A threonine in a loop of 4-oxalocrotonate tautomerase is the landmark of this binding site, with polar loop residues on one side and a helix rich in charged side chains on the other. The binder that faces it is a helical miniprotein of 64 residues.

Target sequence: MPHIAIQLSGPRHAERQQQISQAIAQLTQDILGKRPEVIAIAFTQVAAQDWWIAGQTLEELGQSAFQLDISITDETNTKAEKARYLQAVYDTMAGLMPKLHPVSYVHVIDARAAAYGYGGKTQEYRYHHG

Starting binder sequence: GLDELSEEDRREAVRVYKYHVYELREEAGDDPELVAAMSRDFARRIRESYGFFDAILLDFLRRR

Modelled complex:
């Protein structure tokens, strides 16, 4: 049920994507309690010269950045869990990305159950019908 | 304890508990080992979120 979109600055590094995928899936399980078989992660690389923070490119700054958007079904996690997740994701990424810029966003998106789902069914449908 | 949770936190806990009950039904069914594992995980999550998980809170959640 969680779908996760991760933008990473710079060129694609398959080993780094693999490390990030494994770490983020583990945090999503441990902190948010989501089932591993429905955690979906997709990466997008964005060239450092195309990523702007405070009027400068990451290329000019000599830094990296990420943005992580996670969609979860609303009313399934506490605000304390979301805050721990956001901090843990940032700290983990700081260890995996070179010279991570602190203006790297984590967005926990509470999706309405009637308007969100996988496999062609809403989460509201699954809640009532299995 | 429960008396120290804000009304907002109490409502949050009820919503999360209702979803937990749904997950127990769908994922554990009648498997007592899986029910126990998921129940321990839920208790850990609540304790980490609110600082406690006792019989009084559990009774409150079950009545809702």
């Amino acid at each position: 049920m969680p779908h996760i979109a991760i933008q990473l600055s710079g060129p694609r590094h398959a080993e780094r994507q693999q490390q990030i995928s494994q770490a983020i899936a583990q945090l999503t399980q441990d902190i948010l309690g989501k089932r591993p078989e429905v955690i979906a992660i997709a990466f997008t690389q964005v060239a450092a010269q195309d990523w702007w923070i405070a009027g400068q490119t990451l290329e000019e700054l000599g830094q990296s950045a990420f943005q992580l958007d996670i969609s979860i079904t609303d009313e399934t996690n506490t605000k304390a869990e979301k805050a721990r997740y956001l901090q843990a994701v940032y700290d983990t990424m700081a260890g995996l990305m070179p010279k991570l810029h602190p203006v790297s966003y984590v967005h926990v998106i509470d999706a309405r159950a009637a308007a969100y789902g996988y496999g062609g069914k809403t989460q509201e449908y699954r809640y009532h019908h299995g | 304890g429960l008396d120290e949770l804000s009304e907002e936190d109490r409502r949050e806990a009820v919503r999360v508990y209702k979803y937990h009950v749904y997950e127990l039904r769908e994922e554990a069914g009648d498997d007592p080992e899986l029910v126990a594992a998921m129940s321990r995980d839920f208790a850990r999550r609540i304790r980490e979120s609110y600082g406690f998980f006792d019989a009084i809170l559990l009774d409150f959640l079950r009545r809702r």

Every structure and binding outcome described here is computed, not measured. Each design is compared with its parent sequence, the best one up to that point.

## Design 1: R45V

Arg45, on the binder's second helix, forms a salt bridge with target Glu81 and a hydrogen bond to the backbone of target Thr76. What does R45V do?

Computed binding goes down sharply, and the binder has no reliable placement on the target. Valine is short and uncharged, so it presumably cannot replace either interaction.

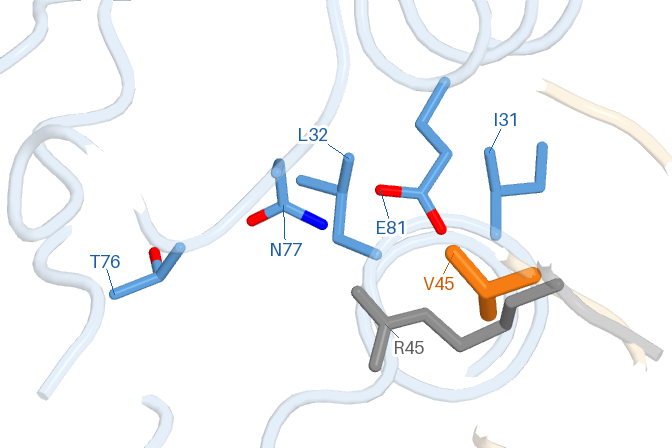
R45V laid onto the parent's pose, with the old side chain gray, the new one orange, and target residues, including Thr76 and Glu81, blue. The close-ups each come from a single predicted structure, whose polar contacts are dashed; some don't hold up in repeat predictions, and the text doesn't count them.

## Design 2: V16N

On the binder's first helix, Val16 rests against target Asn77. How does the polar change V16N fare beside this polar neighbor?

It is predicted to bind far worse, with no dependable bound structure. The loop may need a compact nonpolar surface here, and asparagine is also a poor helix former.

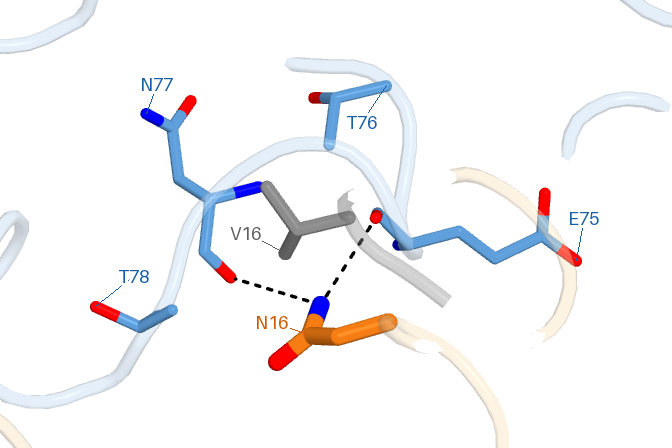
V16N beside the target loop from Glu75 to Thr78.

## Design 3: E27P

Binder Glu27 lies against target Arg35 and pairs with its charge. What follows from E27P?

The change is expected to hurt badly, and the arrangement of the complex becomes uncertain. Proline removes the salt bridge and cannot donate a backbone hydrogen bond, so it may also distort the first helix.

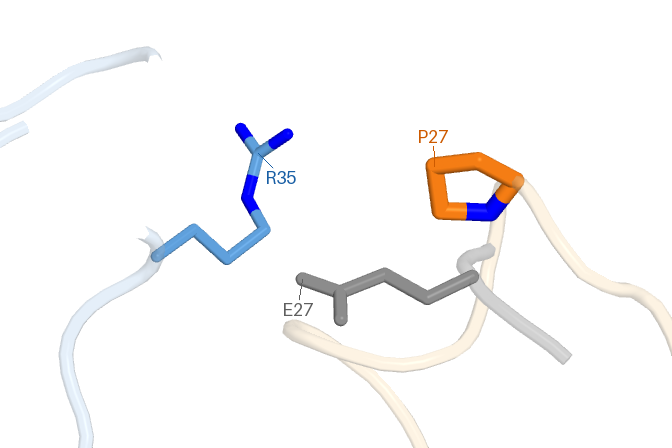
E27P laid onto the parent's pose near target Arg35.

## Design 4: V16L+Y19L

Binder Val16 touches target Asn77, while binder Tyr19 meets target Thr76 and Tyr127. Can leucines fill both places in V16L+Y19L?

This design is far inferior by the score and yields no trustworthy pose. Leucine might crowd the loop at position 16 or cover less than the ring at 19, but the two effects cannot be separated.

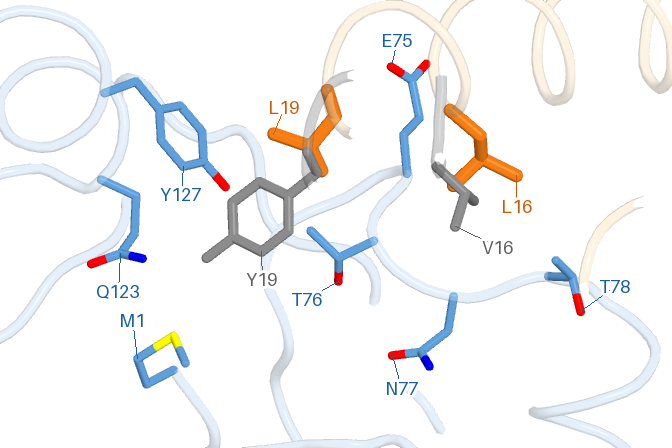
V16L+Y19L among target residues including Thr76, Asn77 and Tyr127.

## Design 5: E12A

Binder Glu12 sits against the landmark threonine, target Thr78, and hydrogen-bonds to the backbone of target Lys79. What happens when E12A trims it?

Predicted binding falls steeply, leaving no clear docking position. Alanine suits a helix well, so the likelier cause is the loss of glutamate's reach and its hydrogen bond.

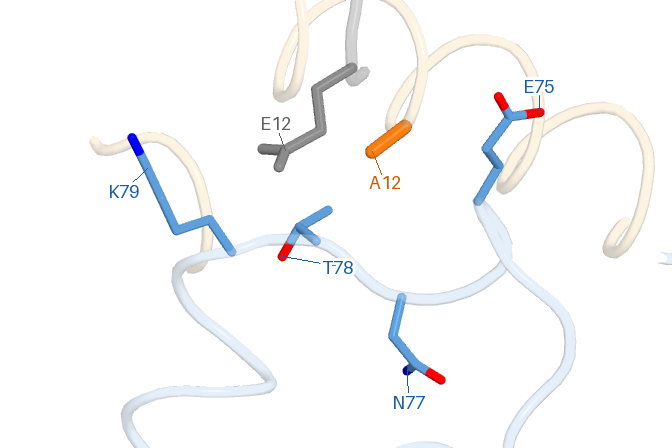
E12A near target Glu75, Asn77, Thr78 and Lys79.

## Design 6: R45M+S49R

Binder Arg45 links target Thr76 and Glu81, and binder Ser49 hydrogen-bonds to target Thr78. What if R45M+S49R shifts the arginine one helical turn along?

The pair is predicted to diminish binding greatly, and no convincing complex emerges. Methionine cannot make the salt bridge, and arginine may be too large for the serine's place. Either could be responsible.

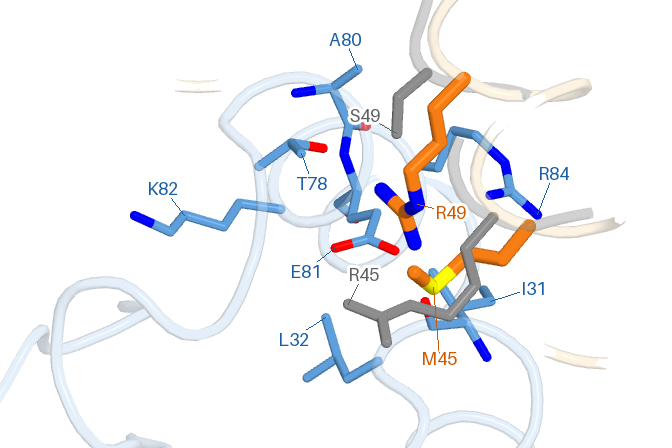
R45M+S49R laid onto the parent's pose, with target residues including Thr78, Glu81 and Arg84.

## Design 7: R15S

Arg15, on the binder's first helix, leans on target Glu75. What comes of shortening it with R15S?

Computed binding goes up, and R15S enters the parent sequence. Ser15 still touches Glu75, binder Tyr19 now reaches it too, and binder Arg45 settles against target Glu81. The old arginine has no salt bridge to lose, and removing its bulk may let other side chains fit more closely.

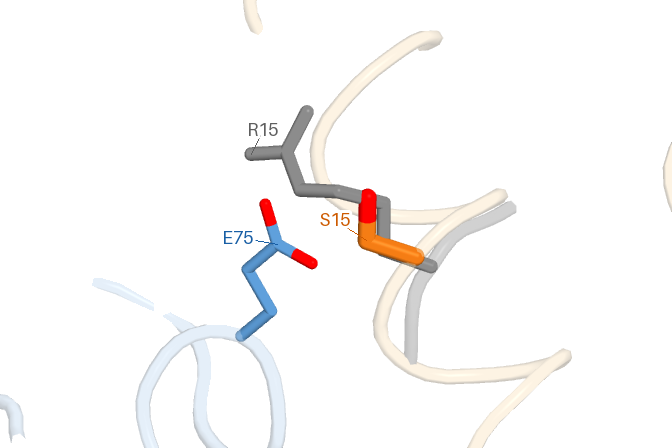
R15S next to target Glu75.

## Design 8: E26R

Binder Glu26 only grazes target Arg126 and Gly130. Does reversing its charge with E26R matter?

Predicted binding is about the same, so the parent sequence stays. Arg26 lies against target Arg35, bringing like charges together. Binder Tyr19 and Glu27 lose their packing with target Glu75 and Arg35, and binder Arg44 loses its hydrogen bond to the backbone of target Asp30. Gains and losses may cancel.

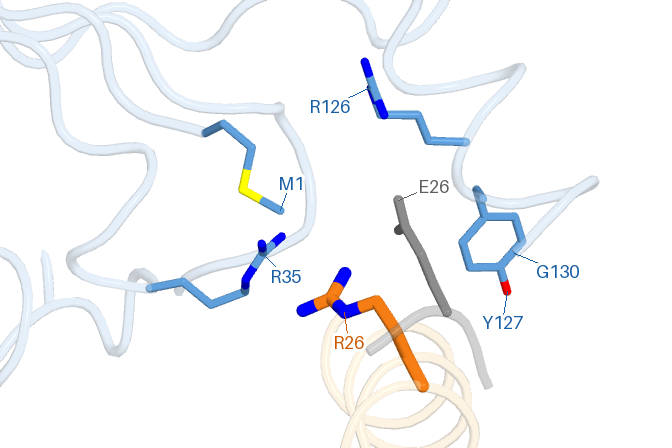
E26R with target residues including Arg35, Arg126 and Gly130.

## Design 9: E26R+E27Y

Next to the lightly engaged Glu26, binder Glu27 holds a salt bridge to target Arg35. How does changing both, E26R+E27Y, turn out?

The design is predicted to bind better, and both changes carry forward. Tyr27 lies against Arg35, while Arg26 touches target Gly130 and hydrogen-bonds to its backbone. This comes despite losing the packing gained with R15S and the bond from binder Arg44 to target Asp30.

Since E26R alone makes little difference, tyrosine seems to matter, either itself or in partnership with Arg26. An aromatic ring offers a broad surface for an arginine's flat, charged end.

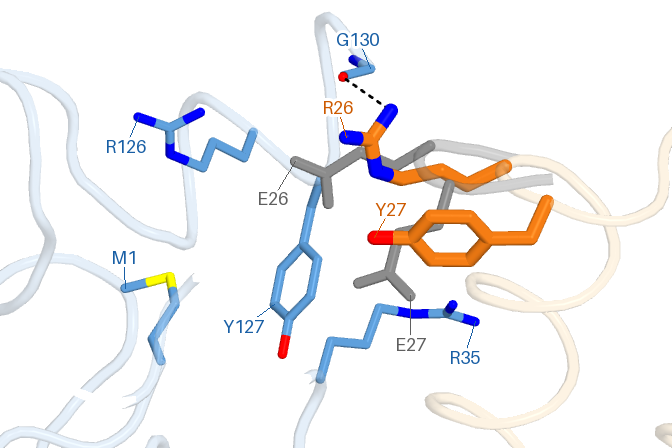
E26R+E27Y with target residues including Arg35, Tyr127 and Gly130.

## Design 10: Y27W+S49R

Binder Tyr27 contacts target Arg35, and binder Ser49 bonds to target Thr78. What do the larger side chains of Y27W+S49R bring?

They are expected to hurt severely, and the binder's position becomes unreliable. Both designs containing S49R fare badly, which suggests crowding at Thr78. Neither tests it alone, however, and tryptophan may contribute here.

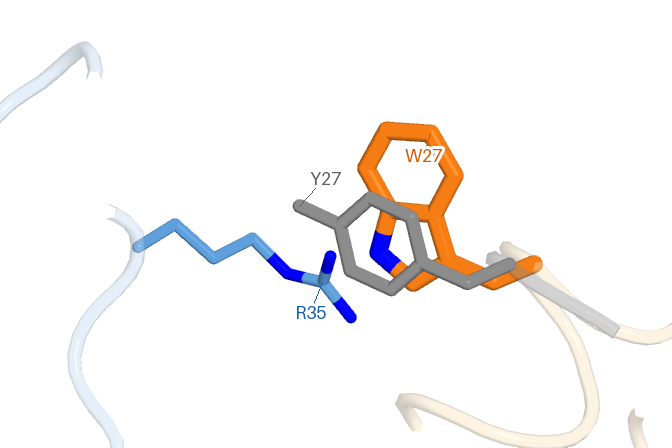
Y27W laid onto the parent's pose beside target Arg35.

## Design 11: E48N

On the binder's second helix, Glu48 forms a salt bridge with target Arg84. What is the effect of neutralizing it with E48N?

The change is predicted to boost binding and joins the parent sequence. Asn48 rests against Arg84, binder Tyr22 and Arg44 regain hydrogen bonds to the backbones of target Arg126 and Asp30, and binder Arg45 meets target Gly33. Salt bridges open to water often contribute little, and the shorter side chain may allow better seating overall.

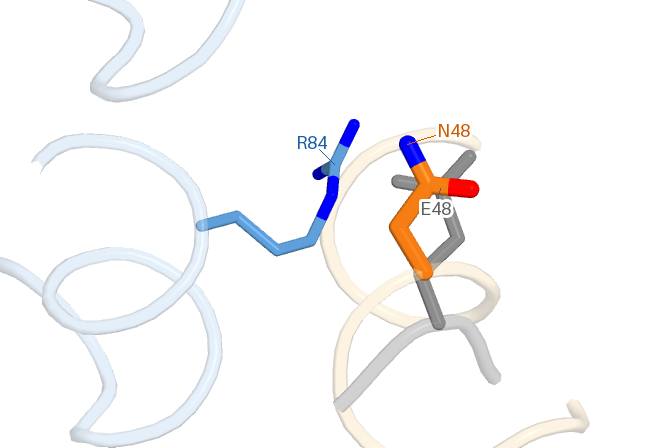
E48N beside target Arg84.

## Design 12: R10K+V35T

Binder Arg10 and Val35, on the first and second helices, make no lasting contact with the target. Does R10K+V35T have an effect?

Computed binding holds roughly level, and the changes are not kept. Neither new residue engages the target, which probably explains the result, although binder Tyr19 picks up a contact with target Met1.

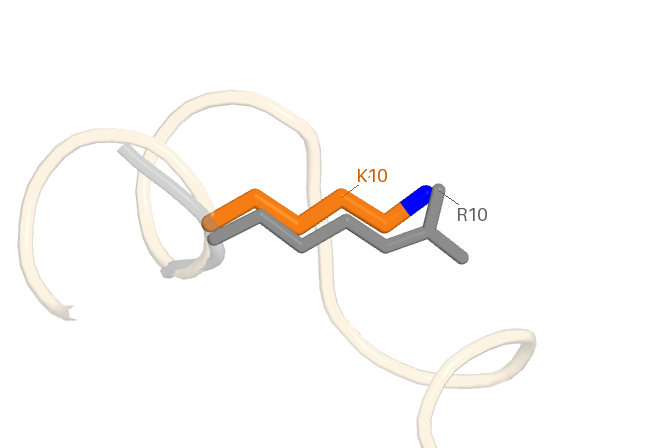
R10K, with no target residue near enough to be drawn.

## Design 13: Y22E+R25L

Binder Tyr22 lies against target Arg126 and Tyr127 and bonds to the Arg126 backbone, while binder Arg25 now just brushes Tyr127. Where does Y22E+R25L lead?

It is much inferior by the score. Glu22 keeps only the Tyr127 contact, and Leu25 has no stable partner. Binder Arg26 trades its backbone bond at target Gly130 for bonds at Arg126 and Tyr127, and binder Asp9 pairs with target Lys79. Losing the tyrosine is the likelier cost, though R25L may share the blame.

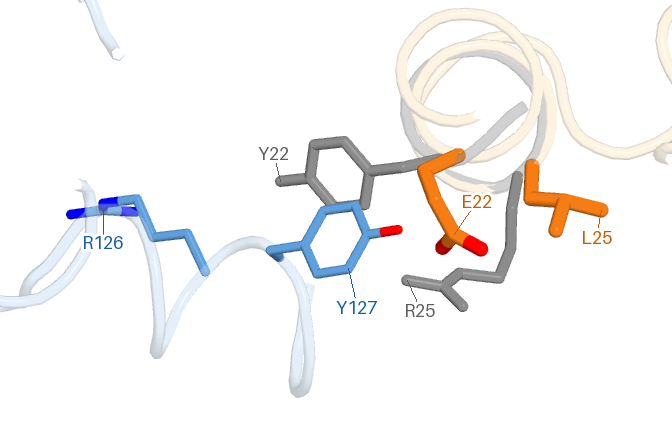
Y22E+R25L facing target Arg126 and Tyr127.

## Design 14: N48Y

Binder Asn48 touches target Arg84. How does an aromatic ring suit this arginine in N48Y?

Computed binding goes down a long way, with no well-defined complex. Glutamate and asparagine both fit here, so the ring is probably too bulky. A pairing that suits target Arg35 need not suit another arginine.

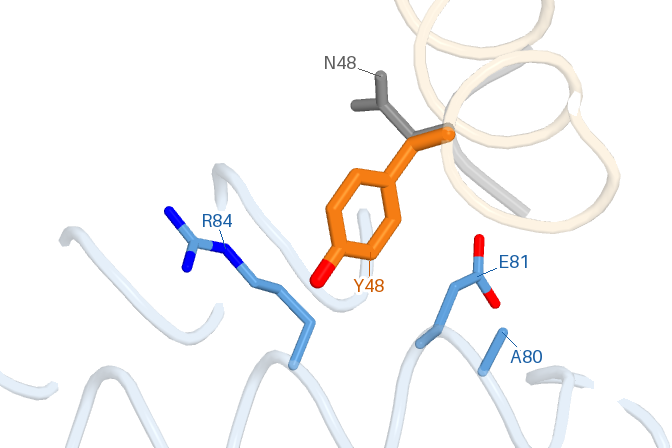
N48Y near target Ala80, Glu81 and Arg84.

## Design 15: I46M

Ile46, on the binder's second helix, has no consistent target contact. What does the longer, more flexible side chain of I46M offer?

Predicted binding is essentially unchanged, and the parent sequence keeps isoleucine. Met46 only skims target Thr78, apparently too lightly to matter.

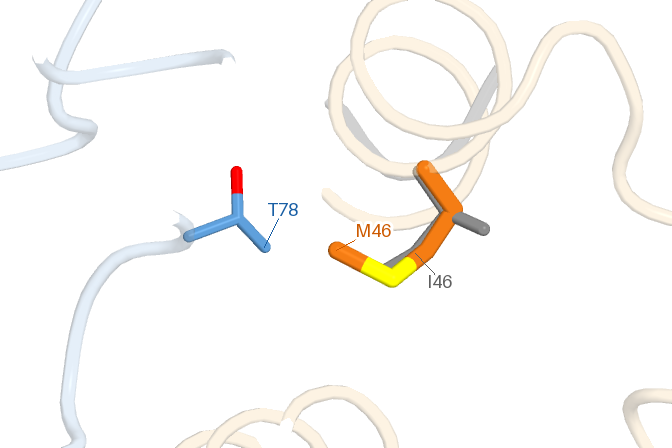
I46M near target Thr78.

## Design 16: V16H+R44K

Binder Val16 sits on target Asn77, and binder Arg44 bonds to the backbone of target Asp30. How does V16H+R44K compare?

It is predicted to bind far worse and finds no credible placement. E26R+E27Y shows that the Arg44 bond can be spared, while every design replacing Val16 fares badly. Histidine is therefore the stronger suspect, though it is not tested alone.

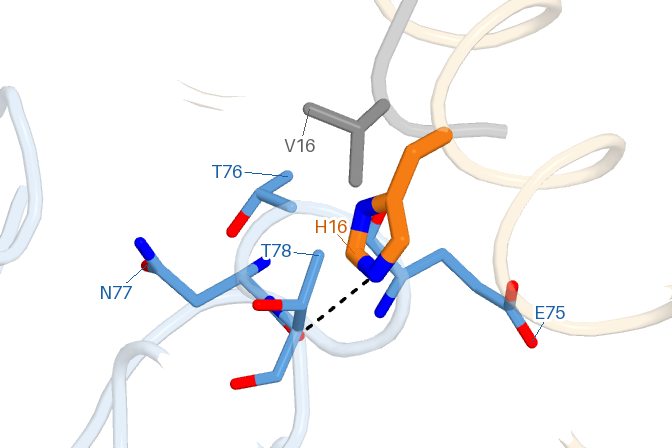
V16H beside the target loop from Glu75 to Thr78.

## Design 17: R26Q+R45A

Binder Arg26 bonds to target Gly130 but sits near the like charge of target Arg126. Binder Arg45 engages target Gly33, Thr76 and Glu81. What results from removing both charges with R26Q+R45A?

The changes are predicted to diminish binding heavily, and the bound arrangement is unresolved. Any relief from repulsion at position 26 seems outweighed by lost interactions.

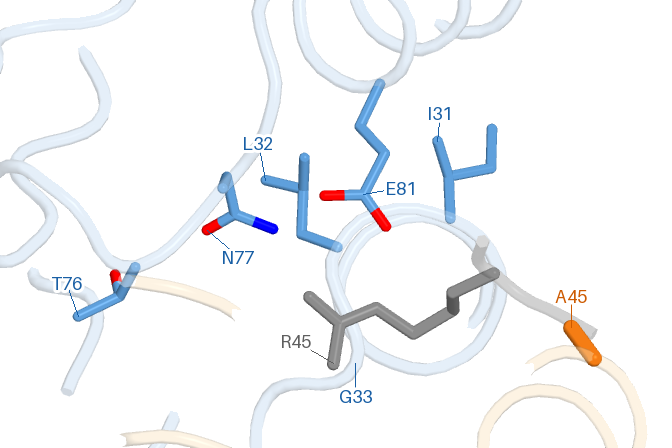
The R45A change of this pair laid onto the parent's pose, near target Gly33, Thr76 and Glu81.

## Design 18: R45A

What if binder Arg26 stays, and R45A alone removes the side chain that reaches target Gly33, Thr76 and Glu81?

Computed binding again drops sharply, without a reliable pose, so this change is sufficient for a large loss. Like valine and methionine, alanine lacks the charged, hydrogen-bonding tip that appears to anchor this position.

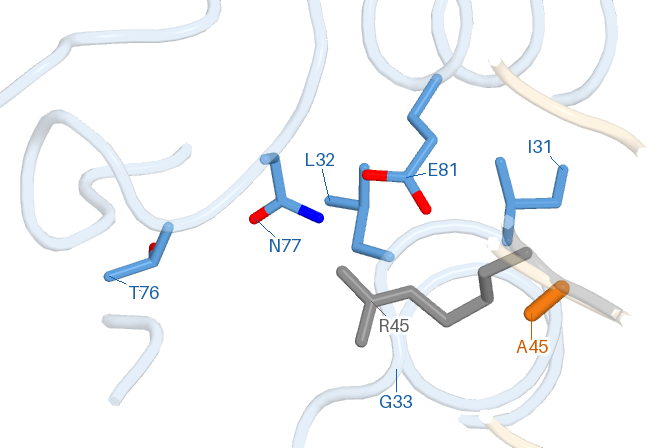
R45A alone laid onto the parent's pose, near target Gly33, Thr76 and Glu81.

## What the predictions favor

The best design overall is design 11, which carries R15S+E26R+E27Y+E48N. It is predicted to bind far better than the start, with a confidently modelled interface.

Its sequence: GLDELSEEDRREAVSVYKYHVYELRRYAGDDPELVAAMSRDFARRIRNSYGFFDAILLDFLRRR

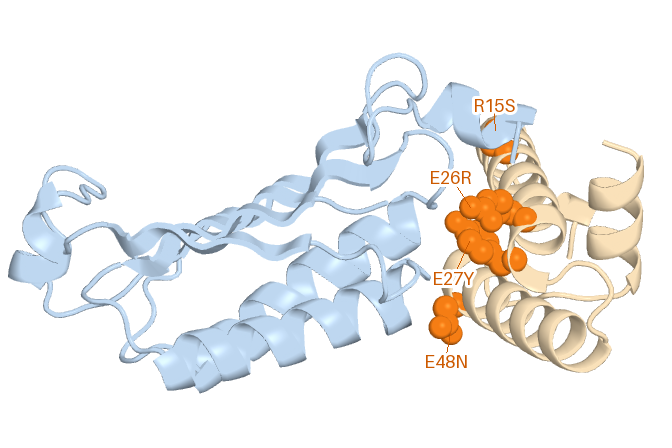
The whole final complex, with the target pale blue, the binder pale orange, and side chains that differ from the start as orange spheres.

The predictions favor a binder that holds the target's Thr76 to Thr78 loop with both helices. Single changes make the clearest case for arginine at binder position 45, linking the loop backbone to target Glu81; glutamate at 12, reaching the backbone of target Lys79; and compact, nonpolar valine at 16, against target Asn77. Binder Tyr19 and Tyr22 supply aromatic surface near target Tyr127, and the small, polar Ser49 bonds to target Thr78, though the evidence for these comes from paired changes.

Around this core, the predictions prefer short polar side chains at binder positions 15 and 48, and arginine at 26 together with tyrosine at 27, facing target Gly130 and Arg35. A charged target residue does not always need an opposite charge. They disfavor proline at 27, a bulky ring at 48, probably a large residue at 49, and stripping positions 12 or 45 of their ability to bond to the target's backbone.